The target is an N-acetyltransferase from Sphaerotilaceae, possibly a single domain of the protein. The binder is a helical minibinder of 65 residues.

Target sequence: MNPPVQHNPDQNRFECSLQGALALCQYRRRDGGVDFVHTEVPEALSGQGVAAAMVRQALEWARSEGLSVRPLCSYVASYMRRHPETQDLLERGA

Starting binder sequence: SQERRERIEEAIRELEARNLERLAHRFKRALGPMSPEQEERLYEAITHILNREAAELRREIAALQ

The site spans two stretches of the target, His38 to Ala52 and Pro71 to His83, each a mix of strand, loop and helix. Every structure here is computed, and every binding outcome is inferred from those structures, with nothing measured.

Each mutant is built on and compared with the reference, the best design so far. At first this is the starting binder, which has no reliable pose on the target.

## Mutant 1

Could T47V/N51R cost the binder some of its grip on the target?

Prediction: Yes, the grip loosens. Both mutations lie in binder helix 2, one removing a hydroxyl and the other adding a positive charge. Neither design has a reliable pose, so contacts cannot explain the decline.

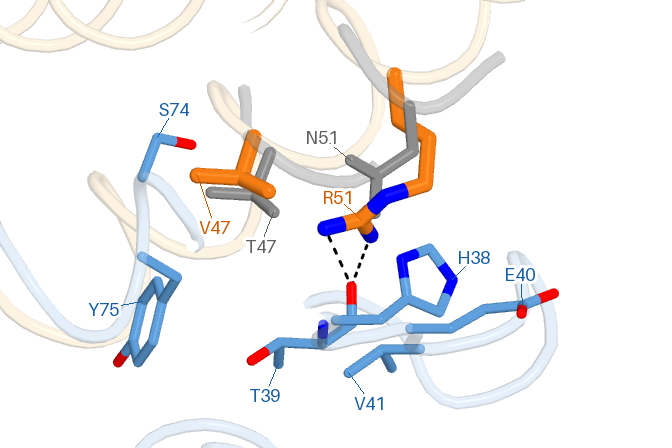
T47V/N51R near target His38 to Val41, Ser74 and Tyr75, with old side chains gray, new ones orange and target residues blue. The close-ups each come from a single predicted structure, whose polar contacts are dashed; the text counts only contacts that most of the models share.

## Mutant 2

Does E16H/L20N/E44S/T47W tend to improve or spoil binding?

Prediction: It tends to spoil it. The binder gives up an acidic residue on each of helices 1 and 2, trades a leucine for a polar amide and gains a bulky tryptophan. Its placement remains uncertain, and so does the cause.

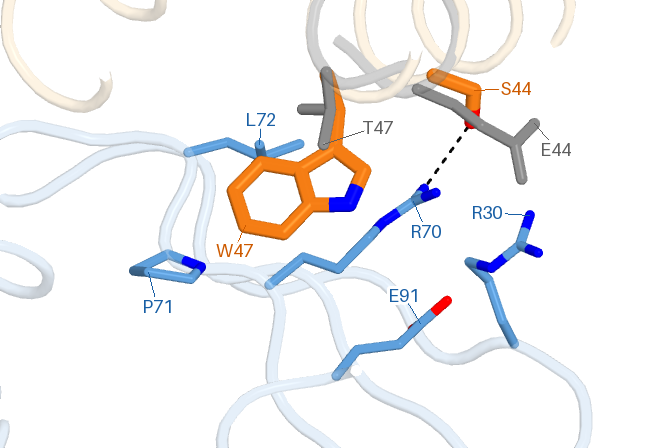
E44S/T47W near target Arg30, Arg70, Pro71, Leu72 and Glu91, with the old binder overlaid on the new pose.

## Mutant 3

What happens to binding with A17K/Y43Q/E44N/H48Y?

Prediction: Binding decreases. A lysine enters binder helix 1, while helix 2 receives two amides and a new tyrosine. There is still no dependable interface to interpret, and the starting binder remains the reference.

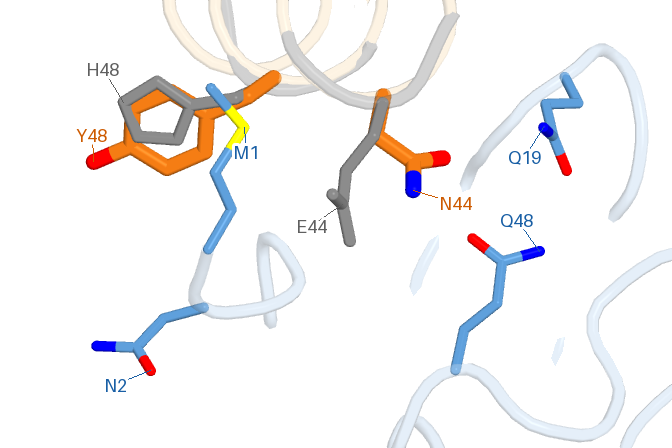
E44N/H48Y near target Met1, Asn2, Gln19 and Gln48, with the old binder overlaid on the new pose.

## Mutant 4

Could R13F/H48V give the binder a tighter hold?

Prediction: Yes, a much tighter hold. A well-defined pose emerges. Phe13 on binder helix 1 rests against target Leu72, Cys73 and Ser74, while Val48 on helix 2 meets target Val41, Glu43 and Ser46. Each patch includes a hydrophobic residue that probably prefers a nonpolar partner to arginine or histidine. The two contributions cannot be separated, and both mutations carry forward.

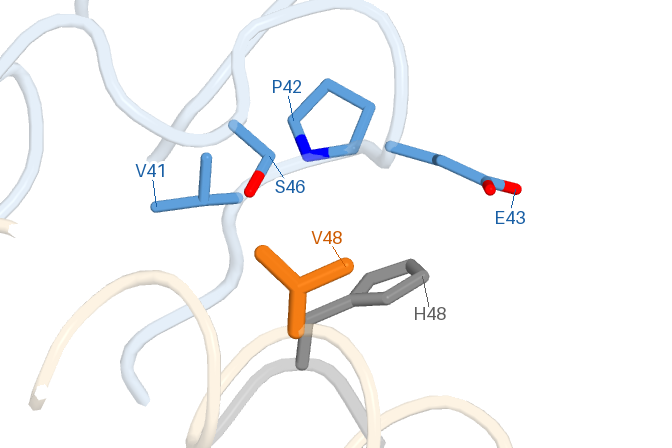
H48V beside target Val41, Pro42, Glu43 and Ser46.

## Mutant 5

Does Y43A raise, lower or preserve binding?

Prediction: It lowers it sharply. Tyr43 on binder helix 2 lies against target Tyr75, Ser78 and Arg82, and with alanine there the pose becomes unreliable. This reference appears to depend on the ring's broad contact with the target helix.

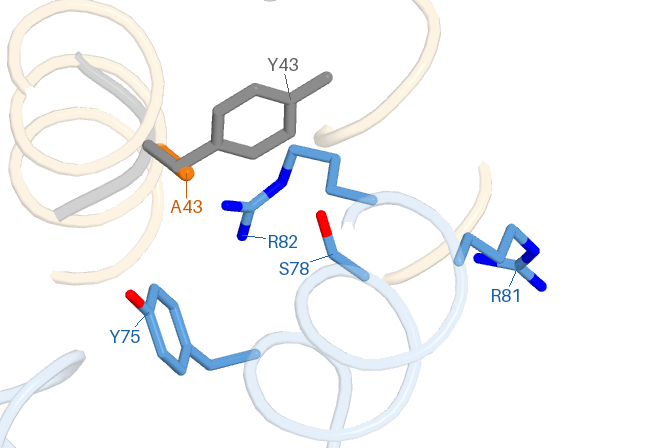
Y43A facing target Tyr75, Ser78, Arg81 and Arg82.

## Mutant 6

Will the target be bound less tightly after E40D?

Prediction: No, far more tightly. Like glutamate, Asp40 on binder helix 2 touches target Ala52, forms a salt bridge with Arg82 and hydrogen-bonds to His83. It loses contact with target Tyr79 and now bonds to Tyr75 through its own backbone.

Binder Glu39 and Arg41 gain packing against target Arg82 and Gln48, respectively, although binder Glu21 loses a hydrogen bond to target Ser78. The shorter acid may let the helix seat better while keeping its charge pairing. E40D joins the reference.

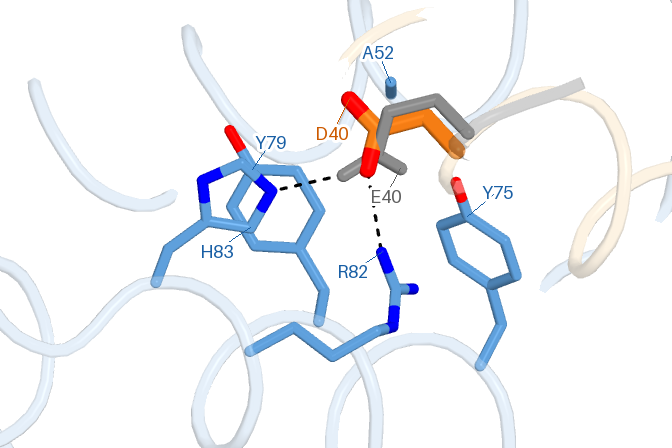
E40D among target Ala52, Tyr75, Tyr79, Arg82 and His83.

## Mutant 7

Could F13N/L20Q/E39T/D40E cost the binder some of its grip?

Prediction: Yes, the grip loosens greatly. Binder Asn13 only grazes target Leu72, where phenylalanine covers a whole patch, and binder Thr39 scarcely reaches target Arg82. New hydrogen bonds, from binder Gln20 to target Ser78 and binder Asn51 to the target's Val41 backbone, do not compensate. Lost packing and the reversal of E40D probably both matter.

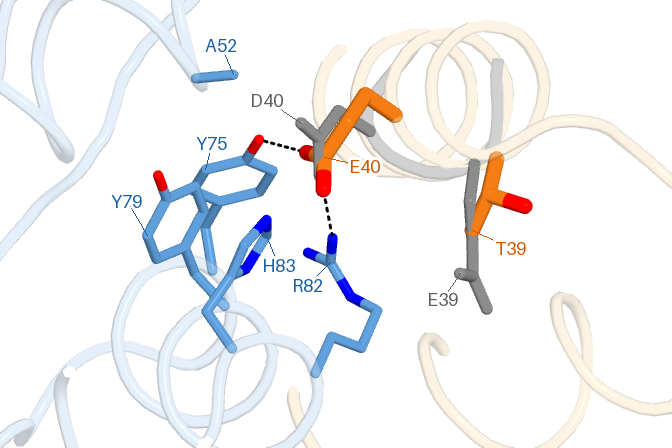
E39T/D40E near target Ala52, Tyr75, Tyr79, Arg82 and His83.

## Mutant 8

Is A24L likely to improve or spoil binding?

Prediction: It is likely to spoil it badly. Ala24 on binder helix 1 has no lasting contact with the target, yet leucine there leaves the pose uncertain. Interface contacts do not explain this, though the larger side chain might disturb the binder's own packing.

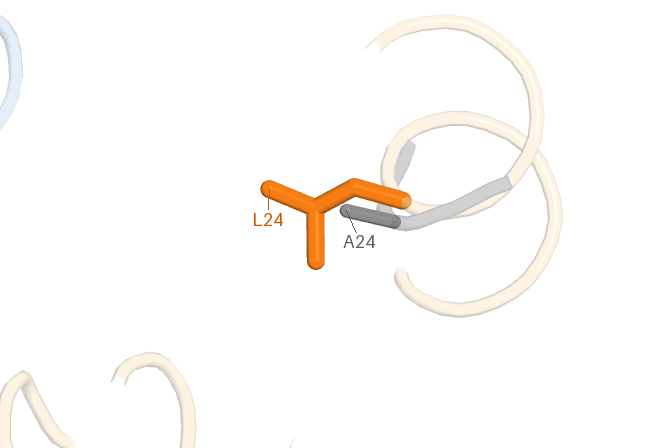
A24L, with no target residue close enough to draw.

## Mutant 9

What happens to binding if E16Q/A24L is introduced?

Prediction: Binding decreases steeply. Glu16 on binder helix 1 only brushes target Ser74 in the reference, and the mutant has no dependable pose. Since A24L alone has a similar effect, leucine is the likelier cause, and glutamine does not rescue it.

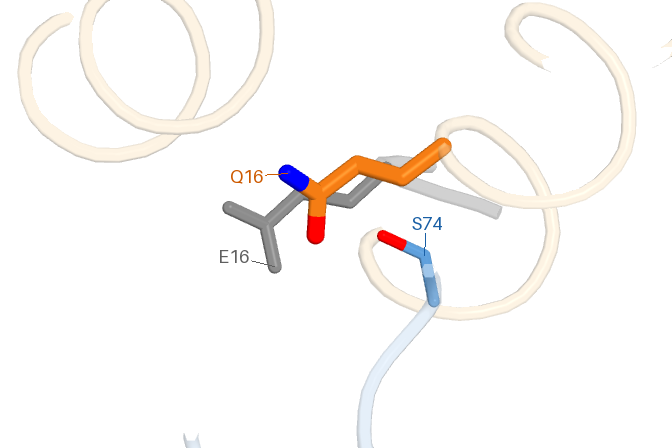
E16Q beside target Ser74.

## Mutant 10

Could Y43N tighten the binder's hold?

Prediction: No, the hold is looser. Binder Asn43 still touches target Tyr75 and makes a hydrogen bond to Ser78, but lacks tyrosine's packing against Ser78 and Arg82. Binder Arg41 also loses contact with target Gln48. Here, a small amide seems an incomplete substitute for the ring.

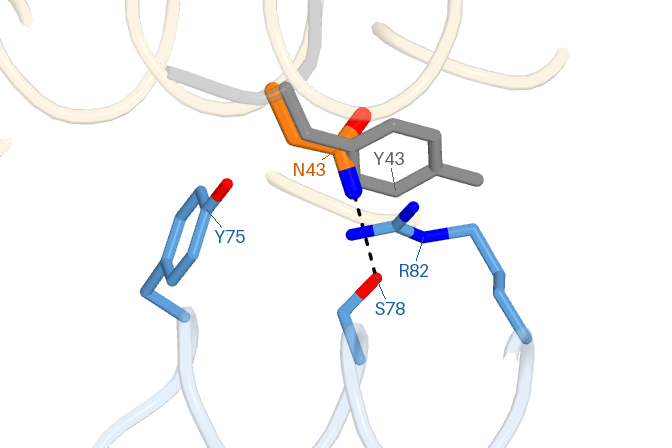
Y43N facing target Tyr75, Ser78 and Arg82.

## Mutant 11

Does F13L/D40E raise, lower or preserve binding?

Prediction: It lowers it greatly. Binder Leu13 skims target Leu72 and Cys73 and misses Ser74, suggesting that a nonpolar side chain also needs breadth here. Binder Glu40 keeps the salt bridge to target Arg82, but its neighbors Glu39, Arg41 and Tyr43 each lose packing. Reversing E40D is already expected to be costly, so leucine's share is unclear.

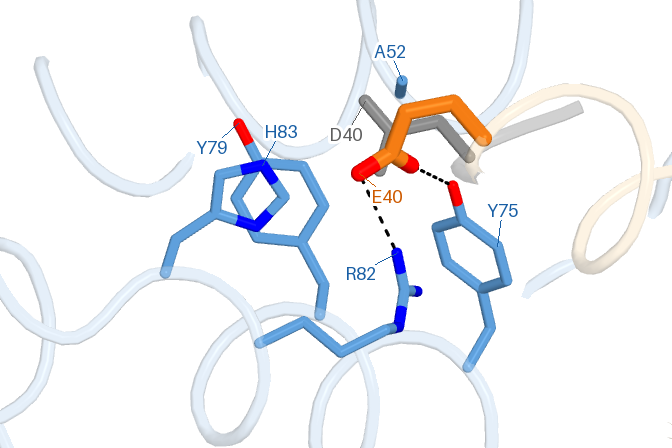
D40E among target Ala52, Tyr75, Tyr79, Arg82 and His83.

## Mutant 12

Will the target be held less tightly after Y43V/E44I?

Prediction: Yes, far less tightly. In the reference, Glu44 on binder helix 2 nestles against target Val41, Gly49 and Ala51 and hydrogen-bonds to the backbone from Gly47 through Ala51. An isoleucine side chain cannot make such bonds, and the mutant has no reliable pose. Losing the binder's Tyr43 ring may contribute too.

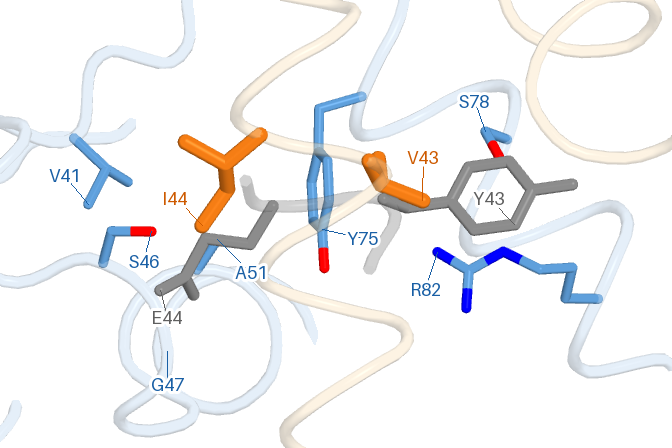
Y43V/E44I near target Val41, Ser46, Gly47, Ala51, Tyr75, Ser78 and Arg82.

## Mutant 13

Could F13Y/E16Q/A17D/D40E weaken the binder's grip?

Prediction: Yes, the grip loosens. Binder Tyr13 covers the same patch as phenylalanine, and Gln16 stays marginal. Binder position 17 exchanges packing against target Ser74 for a salt bridge with Arg81. Binder Glu39 and Tyr43 lose contact with target Arg82 and Tyr75, respectively. D40E is a plausible cause, perhaps softened by the retained ring or the new salt bridge.

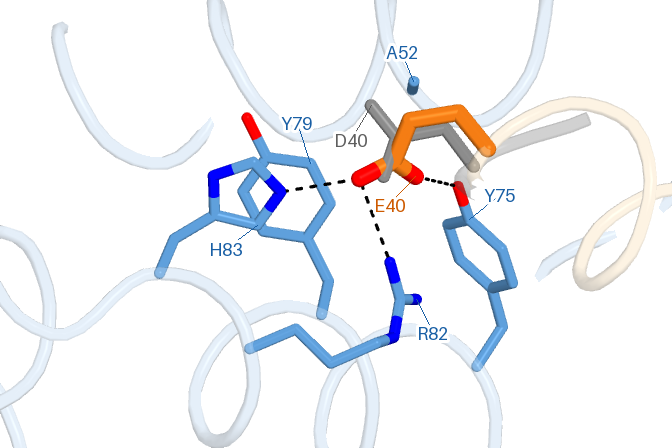
D40E beside target Ala52, Tyr75, Tyr79, Arg82 and His83.

## Mutant 14

Does E16Q/R26E/Y43A/A45I tend to improve or spoil binding?

Prediction: It tends to improve it. On binder helix 2, Ile45 settles against target Gly47, whereas alanine only grazes Ser46. Binder Ala43 keeps contact with target Tyr75 but gives up Ser78 and Arg82, and binder Leu20 now reaches that serine. On binder helix 1, Gln16 still just brushes target Ser74, and position 26 stays off the interface.

Y43A alone is very damaging in the earlier reference, so Asp40 or the accompanying mutations apparently make it tolerable. No single mutation can be credited, and all four carry forward.

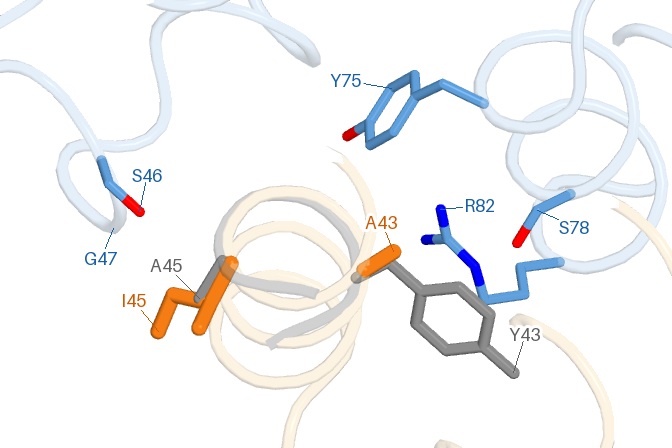
Y43A/A45I near target Ser46, Gly47, Tyr75, Ser78 and Arg82.

## Mutant 15

How does binding respond to E21R/R41H/E44D/I45W?

Prediction: Binding decreases sharply. The pose becomes uncertain, with several possible causes. E21R turns the salt-bridge partner of target Arg81 into a like charge. Binder Asp44 may be too short for glutamate's bonds to the target backbone, while R41H and I45W alter residues that rest on target Gly47.

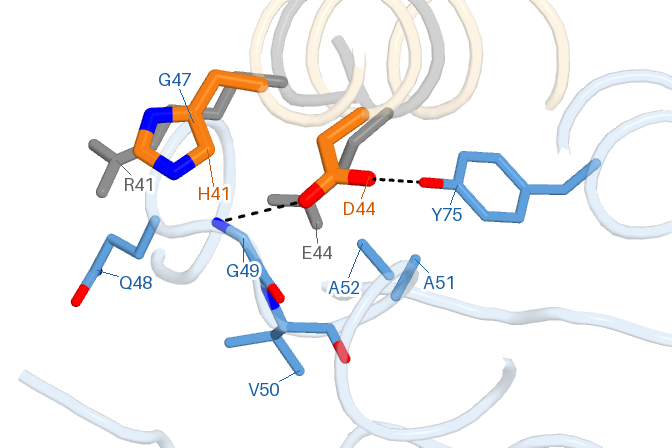
R41H/E44D near target Gly47 to Ala52 and Tyr75.

## Mutant 16

Could A17R give the binder a firmer hold?

Prediction: No, the hold stays similar. At this position on binder helix 1, alanine and arginine both make only glancing contact with target Ser74. The added charge finds no partner, and the reference keeps alanine.

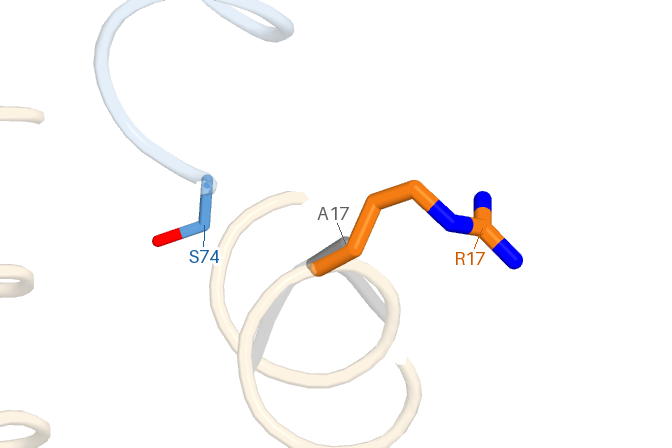
A17R beside target Ser74.

## Mutant 17

Does R52K raise, lower or preserve binding?

Prediction: It preserves it. Lys52 on binder helix 2 maintains arginine's salt bridge with target Glu43, suggesting that either positive side chain serves. The bridge from binder Glu21 to target Arg81 disappears without evident cost. The reference is unchanged.

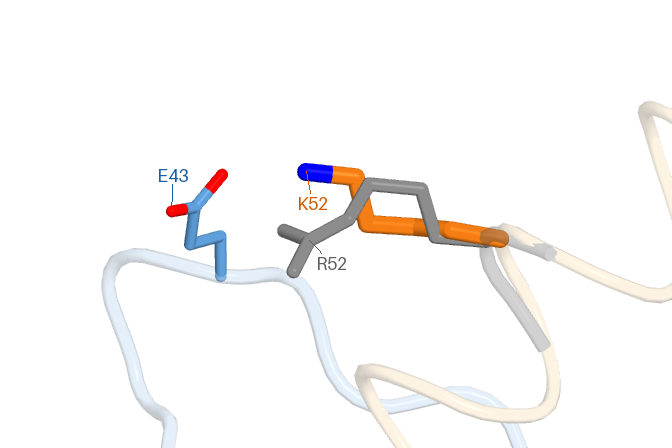
R52K beside target Glu43.

## Mutant 18

Will the target be bound less tightly after A17V/E21D/R41P/E44S?

Prediction: Yes, much less tightly. Binder Ser44 makes only faint contacts in place of glutamate's hydrogen-bond network. Binder Pro41 loses arginine's bond to the target's Gly47 backbone and may distort helix 2, and binder Asp40 loses its bond to target Tyr75. These losses probably outweigh binder Val17's closer contact with target Ser74, while binder Asp21 retains the bridge to target Arg81.

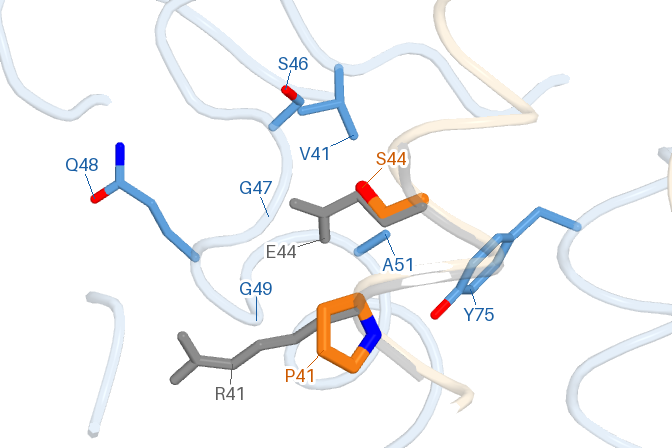
R41P/E44S near target Val41, Ser46 to Gly49, Ala51 and Tyr75.

## Which design comes out best?

Mutant 14 is the best overall. It carries R13F/E16Q/R26E/E40D/Y43A/A45I/H48V, has a well-defined modelled interface and is predicted to bind far better than the starting binder.

Final binder sequence: SQERRERIEEAIFELQARNLERLAHEFKRALGPMSPEQEDRLAEIITVILNREAAELRREIAALQ

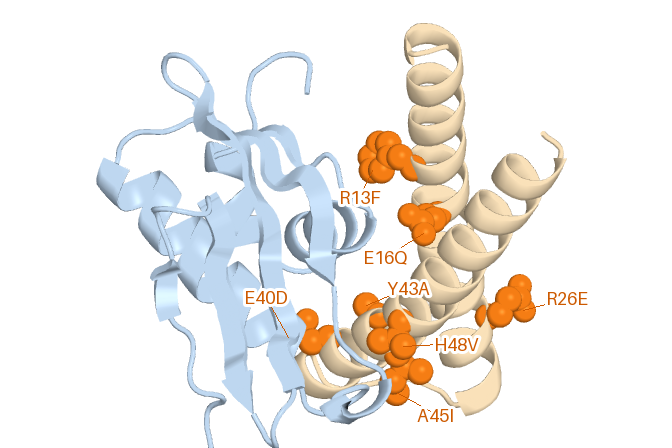
The final complex, with the target pale blue, the binder pale orange and side chains that differ from the start as orange spheres.

## What does this target want from a binder?

The predictions favor two acids of different lengths on binder helix 2. Aspartate at 40 pairs with target Arg82 and His83, and is the only improvement isolated by a single mutation. Glutamate at 44 bonds to the target backbone from Gly47 to Ala51. Every mutant replacing it fares worse, though always alongside other mutations.

They also favor nonpolar packing: an aromatic ring at binder position 13 against target Leu72 to Ser74, valine at 48 against target Val41, and possibly isoleucine at 45 against target Gly47. Binder Arg41 bonds to the backbone of that same glycine, and either arginine or lysine at binder position 52 suits target Glu43.

The predictions argue against leucine at binder position 24 and glutamate at 40 and, less directly, against losing the ring at 13 or placing proline at 41. Binder position 43 depends on context: shrinking its tyrosine alone weakens predicted binding, yet alanine is accommodated in the best design.